# Nanobody variants against phenolic acid decarboxylase

The target was phenolic acid decarboxylase from Streptomyces.

Target sequence: MAYYRALDEGATLRHHFRHADEEDGLWYFEAVPDRGELVVIKQVELTSAGQLHQYSWEHLEDEHGGLTDQAVDPEKDPLEPIPAGEFHQVWNR

Starting nanobody, numbered sequentially along the chain: AVQLQASGGGFVQPGGSLRLSCAASGFTLSIRAMGWFRQAPGKEREFVSAIFLRPDMTYYADSVKGRFTISRDNSKNTVYLQMNSLRAEDTATYYCAANRTNLYGDESKLYWGQGTQVTVSS

Predicted starting complex, target first:
Amino acid sequence: MAYYRALDEGATLRHHFRHADEEDGLWYFEAVPDRGELVVIKQVELTSAGQLHQYSWEHLEDEHGGLTDQAVDPEKDPLEPIPAGEFHQVWNR
Amino acid sequence: AVQLQASGGGFVQPGGSLRLSCAASGFTLSIRAMGWFRQAPGKEREFVSAIFLRPDMTYYADSVKGRFTISRDNSKNTVYLQMNSLRAEDTATYYCAANRTNLYGDESKLYWGQGTQVTVSS
Repeated sequence: MAYYRALDEGATLRHHFRHADEEDGLWYFEAVPDRGELVVIKQVELTSAGQLHQYSWEHLEDEHGGLTDQAVDPEKDPLEPIPAGEFHQVWNR
Repeated sequence: AVQLQASGGGFVQPGGSLRLSCAASGFTLSIRAMGWFRQAPGKEREFVSAIFLRPDMTYYADSVKGRFTISRDNSKNTVYLQMNSLRAEDTATYYCAANRTNLYGDESKLYWGQGTQVTVSS
């Protein structure tokens, strides 16, 4: 809780990513650097049925999922970098 | 999809040690927690240990506290279970597990790896 909040409040550089899963769901991530890692601080899951599930320090988990604790590796993870605006349109939906 | 590969099981005498490894691959950003369960023949699968990175938190079943240590290598999406002071009752198939939320609750919704056998016998 406090860890993720501190990262969100202190971040000066934010990266955004999108991933399309095998079931036509979409995943969106906002990540920030921390101690040599790229840490996810906001996450959106948009199901193929149009359901939206969001995670951050305000809402770490529920019965549908939760904020990943895995570090982002842009070279290994199947992620597409996206502009901040694309992320914000989904986040503020 | 997430694939979990557990390894490191074997035969050991009482009082001995083993180190289990579990590597995650695939879309690992769908994971929130990783950990270990075990199942002895004729018994229900039971929780052993879990680890979260952020914040760094570890959990242990009472039966293994002080003897087992879970740890994690962030660069490899890998968790380890160091098992010391092994006893006959630790004999079981050990399963690596991961979840999109936490490791307690409905075990049918966890991602599971293949088991690795740990046998503690004279």

All structures and binding effects described here were computed, not measured.

## Step 1: F27→H, R54→W

Binder F27, in CDR1, lay against target H19, W27, F29 and P78. Binder R54, in CDR2, touched target Y3, Y4 and V39, with a salt bridge to E37 and a hydrogen bond to the D69 backbone.

Predicted affinity fell sharply, and the starting design remained the baseline. The variant could not be placed reliably. Histidine may have been too polar for the aromatic patch, and tryptophan could not supply arginine's charge.

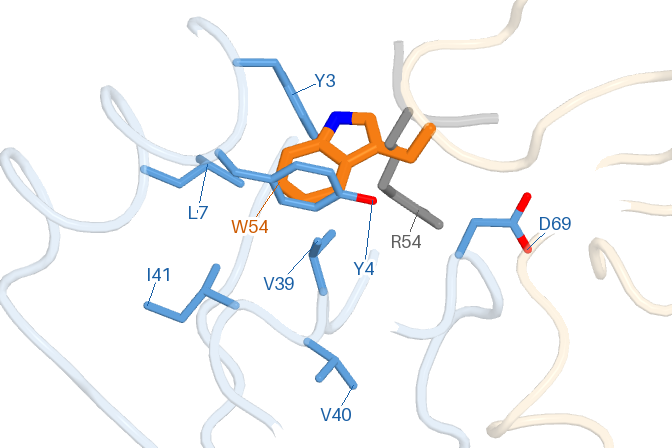
R54→W overlaid on the baseline pose, with the old side chain gray, the new one orange, and target residues including Y3, Y4 and D69 blue. Throughout, dashed lines are the polar contacts of just the one model drawn; some don't hold up in repeat predictions, and the text doesn't count them.

## Step 2: F27→V, S30→M

Both mutations fell in CDR1, where F27 covered the target's aromatic patch and S30 touched target W27.

The pair was expected to reduce affinity and was dropped. No dependable structure emerged, but valine was plausibly too short to replace the phenyl ring.

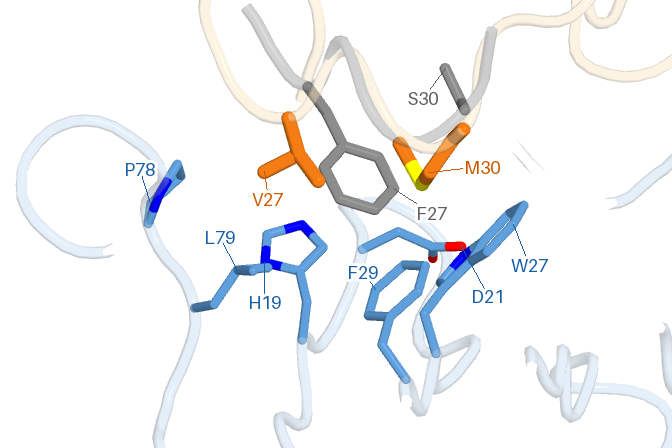
F27→V and S30→M beside target H19, W27, F29 and P78.

## Step 3: R32→Y, N102→K

R32 in CDR1 formed a salt bridge with target E61, touched G66 and hydrogen-bonded to the L67 backbone. N102 in CDR3 also hydrogen-bonded to target E61.

The predicted effect was strongly negative, so the baseline stood. The binding mode was uncertain. A rigid tyrosine or a longer lysine may have fitted this target loop poorly.

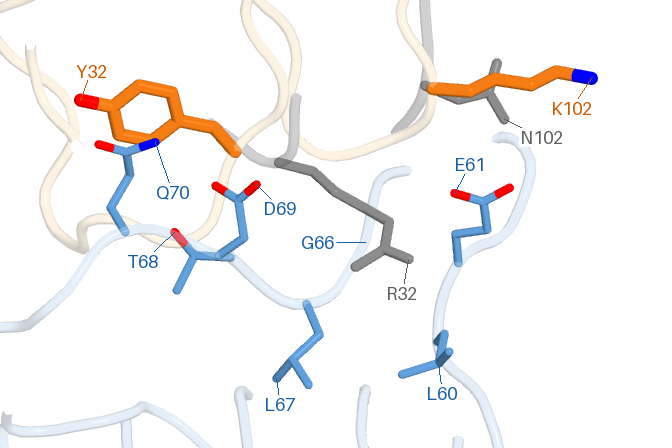
R32→Y and N102→K overlaid on the baseline pose near target E61, G66 and L67.

## Step 4: F27→G, S30→I, R32→Y

Binder F27 and S30 shared target W27, while binder R32 reached target E61.

Together the mutations were expected to hurt, and the variant was set aside. Its position on the target was unresolved, though losing the whole F27 side chain probably contributed.

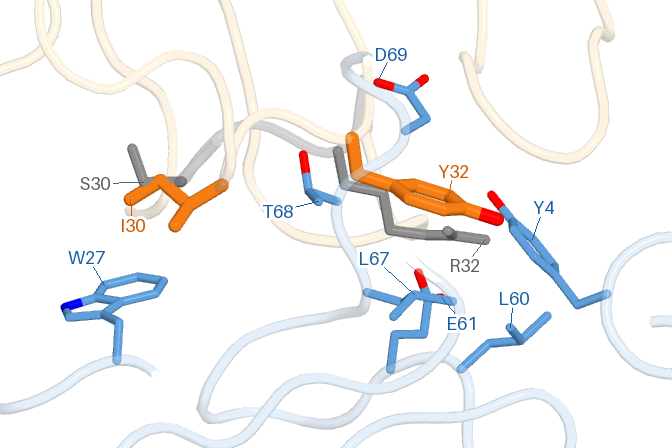
R32→Y and S30→I overlaid on the baseline pose near target W27, E61 and L67.

## Step 5: L29→G, L53→Y, R54→T

L29 in CDR1 sat among target F29, T68, Q70, V72, D77 and L79, its backbone hydrogen-bonded to T68. In CDR2, L53 contacted target D69, and R54 reached target Y3, Y4 and E37.

This variant was expected to be a much weaker binder and was discarded. No reliable complex was obtained. Glycine would presumably have emptied the leucine's pocket, and threonine lacked arginine's reach.

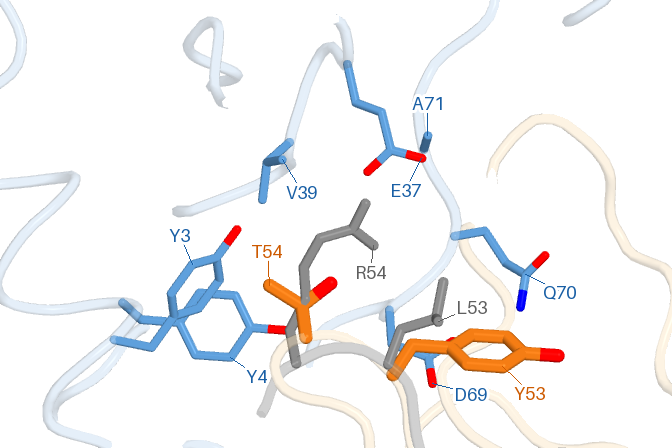
R54→T and L53→Y overlaid on the baseline pose near target Y4, E37 and D69.

## Step 6: S30→I

The binder's small, polar S30 rested against target W27.

Predicted affinity rose, and this variant became the baseline. I30 kept the same partner, and binder T101 gained a contact with target H64. A larger nonpolar side chain likely suited the tryptophan ring better than a hydroxyl did.

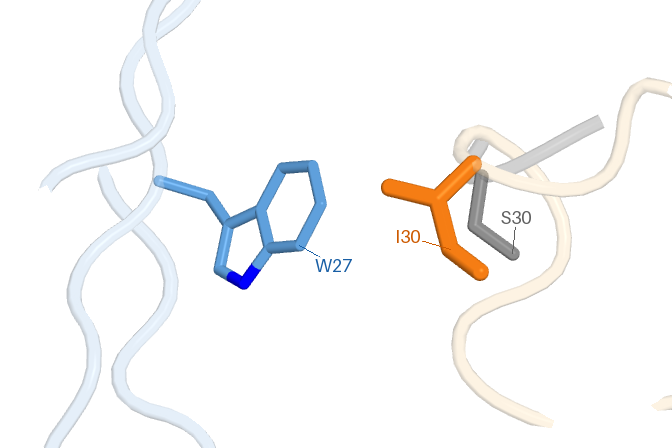
S30→I beside target W27.

## Step 7: L29→S, I30→N

Binder L29 occupied the pocket lined by target F29 and L79, and binder I30 leaned on target W27.

The mutations were expected to reduce affinity greatly, and neither was kept. Although the geometry was uncertain, polar side chains probably matched these hydrophobic surfaces poorly.

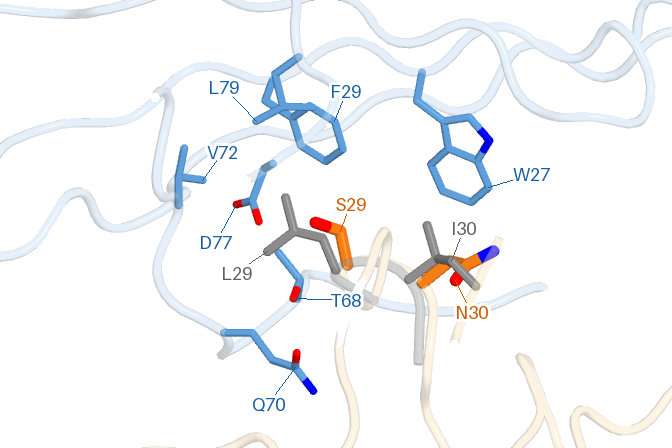
L29→S and I30→N with target W27, F29, T68 and L79.

## Step 8: G26→K, F27→R, R54→K

G26 in CDR1 grazed target D77 and P78, next to binder F27 on the aromatic patch. In this baseline, binder R54 hydrogen-bonded to target Y4 and the L67 backbone.

Predicted affinity fell steeply, leaving the baseline unchanged. No trustworthy pose resulted. Burying a charge in the patch may have been costly, and lysine may not have reproduced arginine's hydrogen bonds.

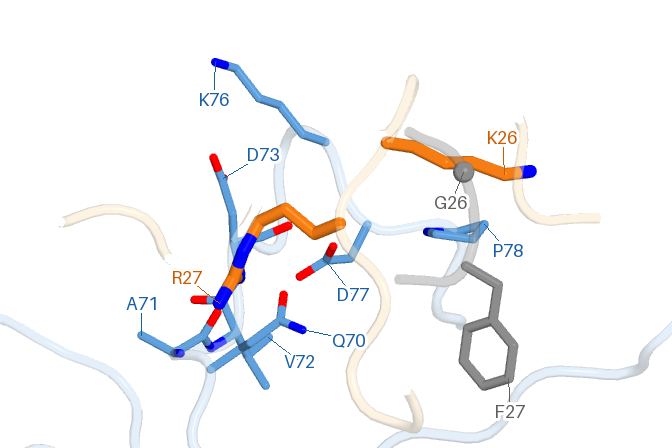
F27→R and G26→K overlaid on the baseline pose near target K76, D77 and P78.

## Step 9: G26→P, F27→M, R54→F

The same binder residues changed: G26 beside target P78, F27 on the aromatic patch, and R54 at target Y4.

The combination was expected to hurt considerably and was dropped. P26 only brushed target K76, D77 and P78. M27 touched target H19, F29, P78 and L79 but missed W27, while F54 met target Y4 and L60 without hydrogen bonds. Nonpolar contact alone apparently did not replace the original ring and polar bonds, and proline may also have strained CDR1.

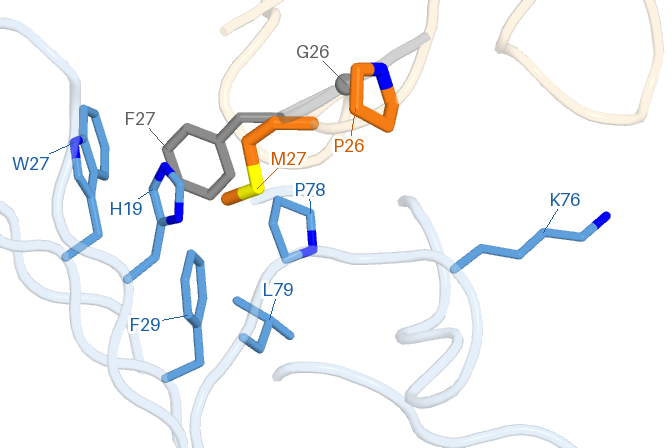
F27→M and G26→P with target H19, W27, F29 and P78.

## Step 10: I31→S

I31 in CDR1 made only glancing contact with target Q70.

The predicted effect was large and negative, so isoleucine stayed. S31 had no stable target contact. Binder T28 lost its hydrogen bonds to target Q70, and binder L29 traded target D77 for V72. The contacts of I31 itself did not explain so large a loss; it may have supported the shape of CDR1.

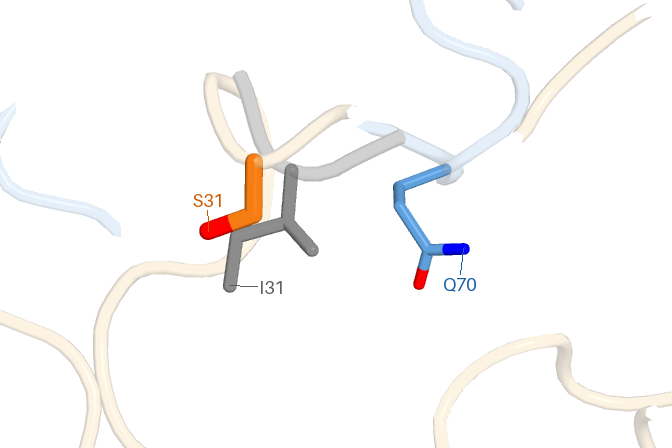
I31→S near target Q70.

## Step 11: F27→M, L29→S

Binder F27 and L29 occupied neighboring hydrophobic sites, both touching target F29.

The variant was expected to be a far weaker binder and was not retained. Its placement was unclear, but serine was likely too small and polar for the pocket, perhaps compounding the loss of the ring.

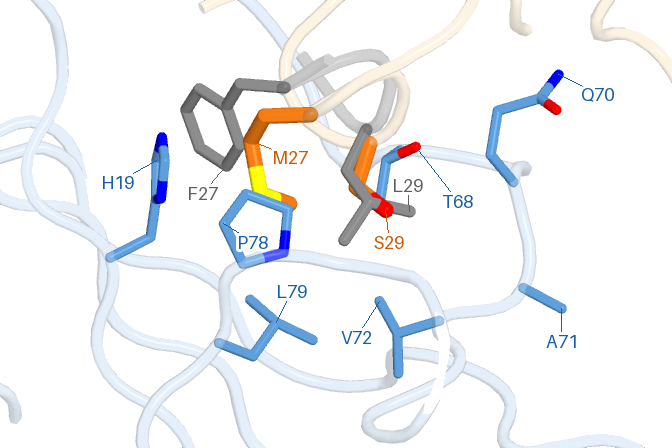
L29→S and F27→M with target H19, T68, P78 and L79.

## Step 12: I30→M, L53→G

Binder I30 lay against target W27, and binder L53 against target D69.

These mutations were expected to enhance affinity, and both entered the baseline. M30 still touched target W27, and the G53 backbone hydrogen-bonded to target D69. Among other shifts, binder I31 gained a backbone hydrogen bond to target T68, while binder T28 lost its bonds to target Q70. Flexible methionine may have fitted the ring better, or glycine may have let CDR2 settle; the effects were not separated.

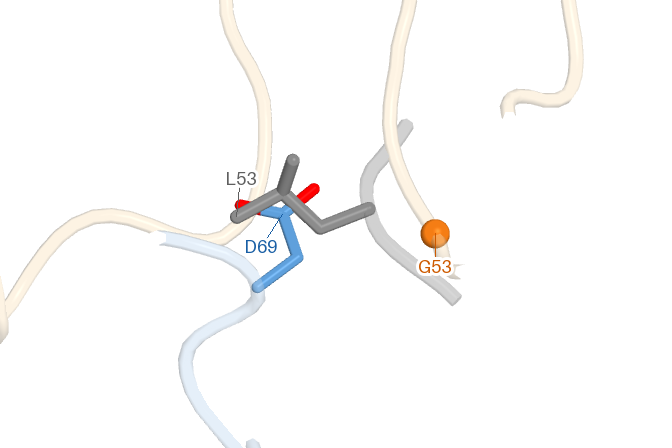
L53→G near target D69, with the previous binder overlaid on the new pose.

## Step 13: L29→Y, R32→I, R54→F

Binder L29 filled the pocket by target F29 and L79. Binder R32 and R54 formed salt bridges with target E61 and E37, respectively.

Predicted affinity fell a long way, and the baseline was kept. No convincing complex emerged. Tyrosine may have overfilled the pocket, while the other mutations removed side chains that had hydrogen-bonded to the target backbone.

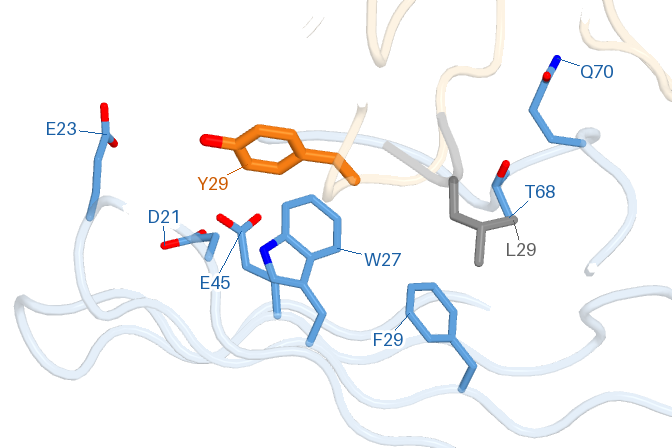
L29→Y overlaid on the baseline pose near target W27, F29 and T68.

## Step 14: R32→Q, G53→W, R100→K

Binder R32 paired with target E61, and binder G53 bonded to target D69. R100 in CDR3 touched target W27, formed a salt bridge with E45, and hydrogen-bonded to the H64 and G66 backbones.

The predicted effect was positive, and all three mutations joined the baseline. Q32 hydrogen-bonded to the backbone of target G66, W53 skimmed target D69 and Q70, and K100 retained target W27 and E45. The pose shifted, bringing binder A1 and F27 to target D24. The gain may have come from this repositioning, and no single mutation could be credited.

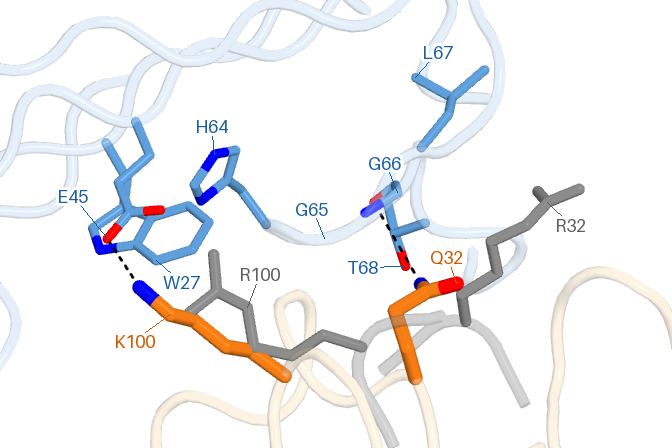
R100→K and R32→Q with target W27, E45, H64 and G66.

## Step 15: Q32→R, W53→L

Both mutations restored starting residues. Binder Q32 had bonded to target G66, and binder W53 had lightly touched target D69 and Q70.

The reversal was expected to reduce affinity and was not adopted. Yet R32 regained the salt bridge with target E61, and L53 rested on target D69, so the contacts offered no clear explanation. Q32, W53 or both apparently contributed in the presence of K100.

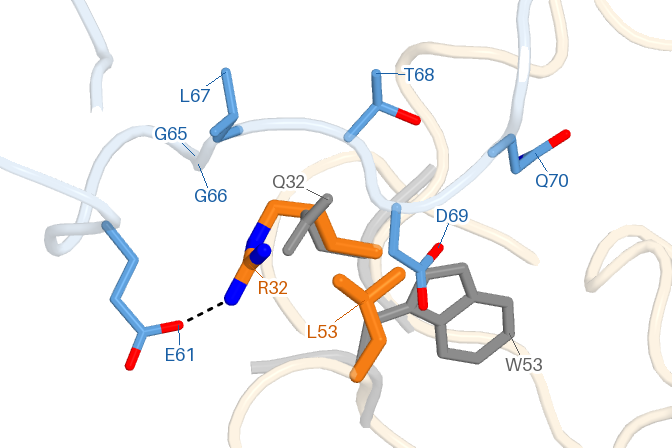
Q32→R and W53→L with target E61, G66 and D69.

## Step 16: L29→G, T101→A

Binder L29 sat in its pocket by target F29 and L79, and T101 in CDR3 touched target H64.

Shortening both was expected to hurt badly, so the baseline held. The arrangement could not be modelled with confidence, but an emptied pocket seemed the likelier cause.

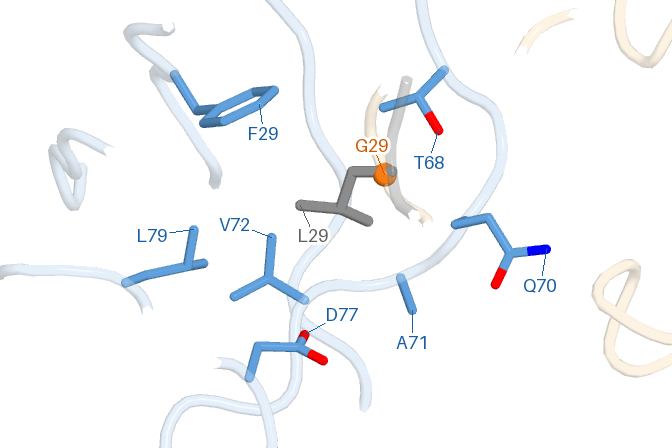
L29→G with target F29, T68, Q70 and L79.

## Step 17: F27→R, L29→G, R54→Y

Binder F27 and L29 covered the surface around target F29. Binder R54 touched target Y4, L60 and E61, hydrogen-bonding to Y4 and the L67 backbone.

Predicted affinity fell heavily, and the variant was discarded. No pose was dependable, plausibly because hydrophobic packing and polar bonds were disrupted together.

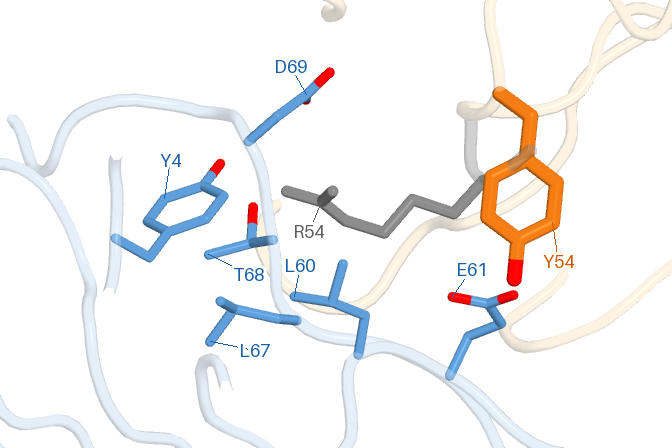
R54→Y overlaid on the baseline pose near target Y4, L60, E61 and L67.

## Final design and what the predictions favored

The best design came from step 14. With S30→M, R32→Q, L53→W and R100→K, it was expected to be a much stronger binder than the start.

Final sequence: AVQLQASGGGFVQPGGSLRLSCAASGFTLMIQAMGWFRQAPGKEREFVSAIFWRPDMTYYADSVKGRFTISRDNSKNTVYLQMNSLRAEDTATYYCAANKTNLYGDESKLYWGQGTQVTVSS

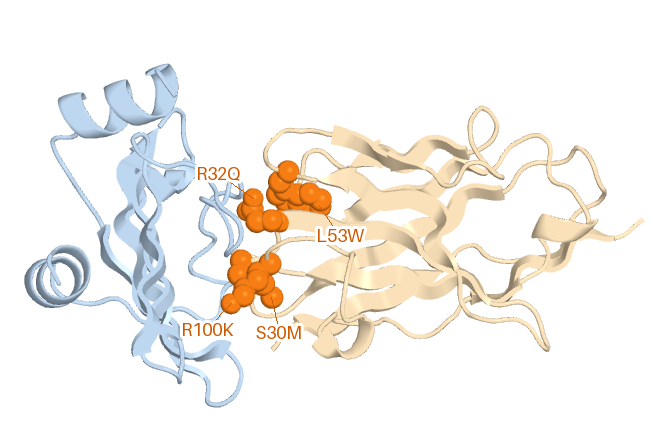
The final complex, with the target pale blue, the binder pale orange and side chains differing from the start as orange spheres.

The predictions favored a hydrophobic CDR1: phenylalanine at 27 on target H19, W27, F29 and P78, leucine at 29 in the adjoining pocket, and methionine or isoleucine at 30 against target W27. Binder I31 mattered despite little direct contact.

Around this core, they favored arginine at 54 near target Y4 and a positive side chain at 100 facing target E45. Glutamine at 32 with tryptophan at 53 was preferred to arginine with leucine, so a salt bridge to target E61 appeared dispensable. Framework residues R72 and K76 paired with target D69.

The changes to avoid were serine at binder position 31, small or polar residues at 27 and 29, and replacement of R54. Only the first was tested alone; the others always accompanied further mutations.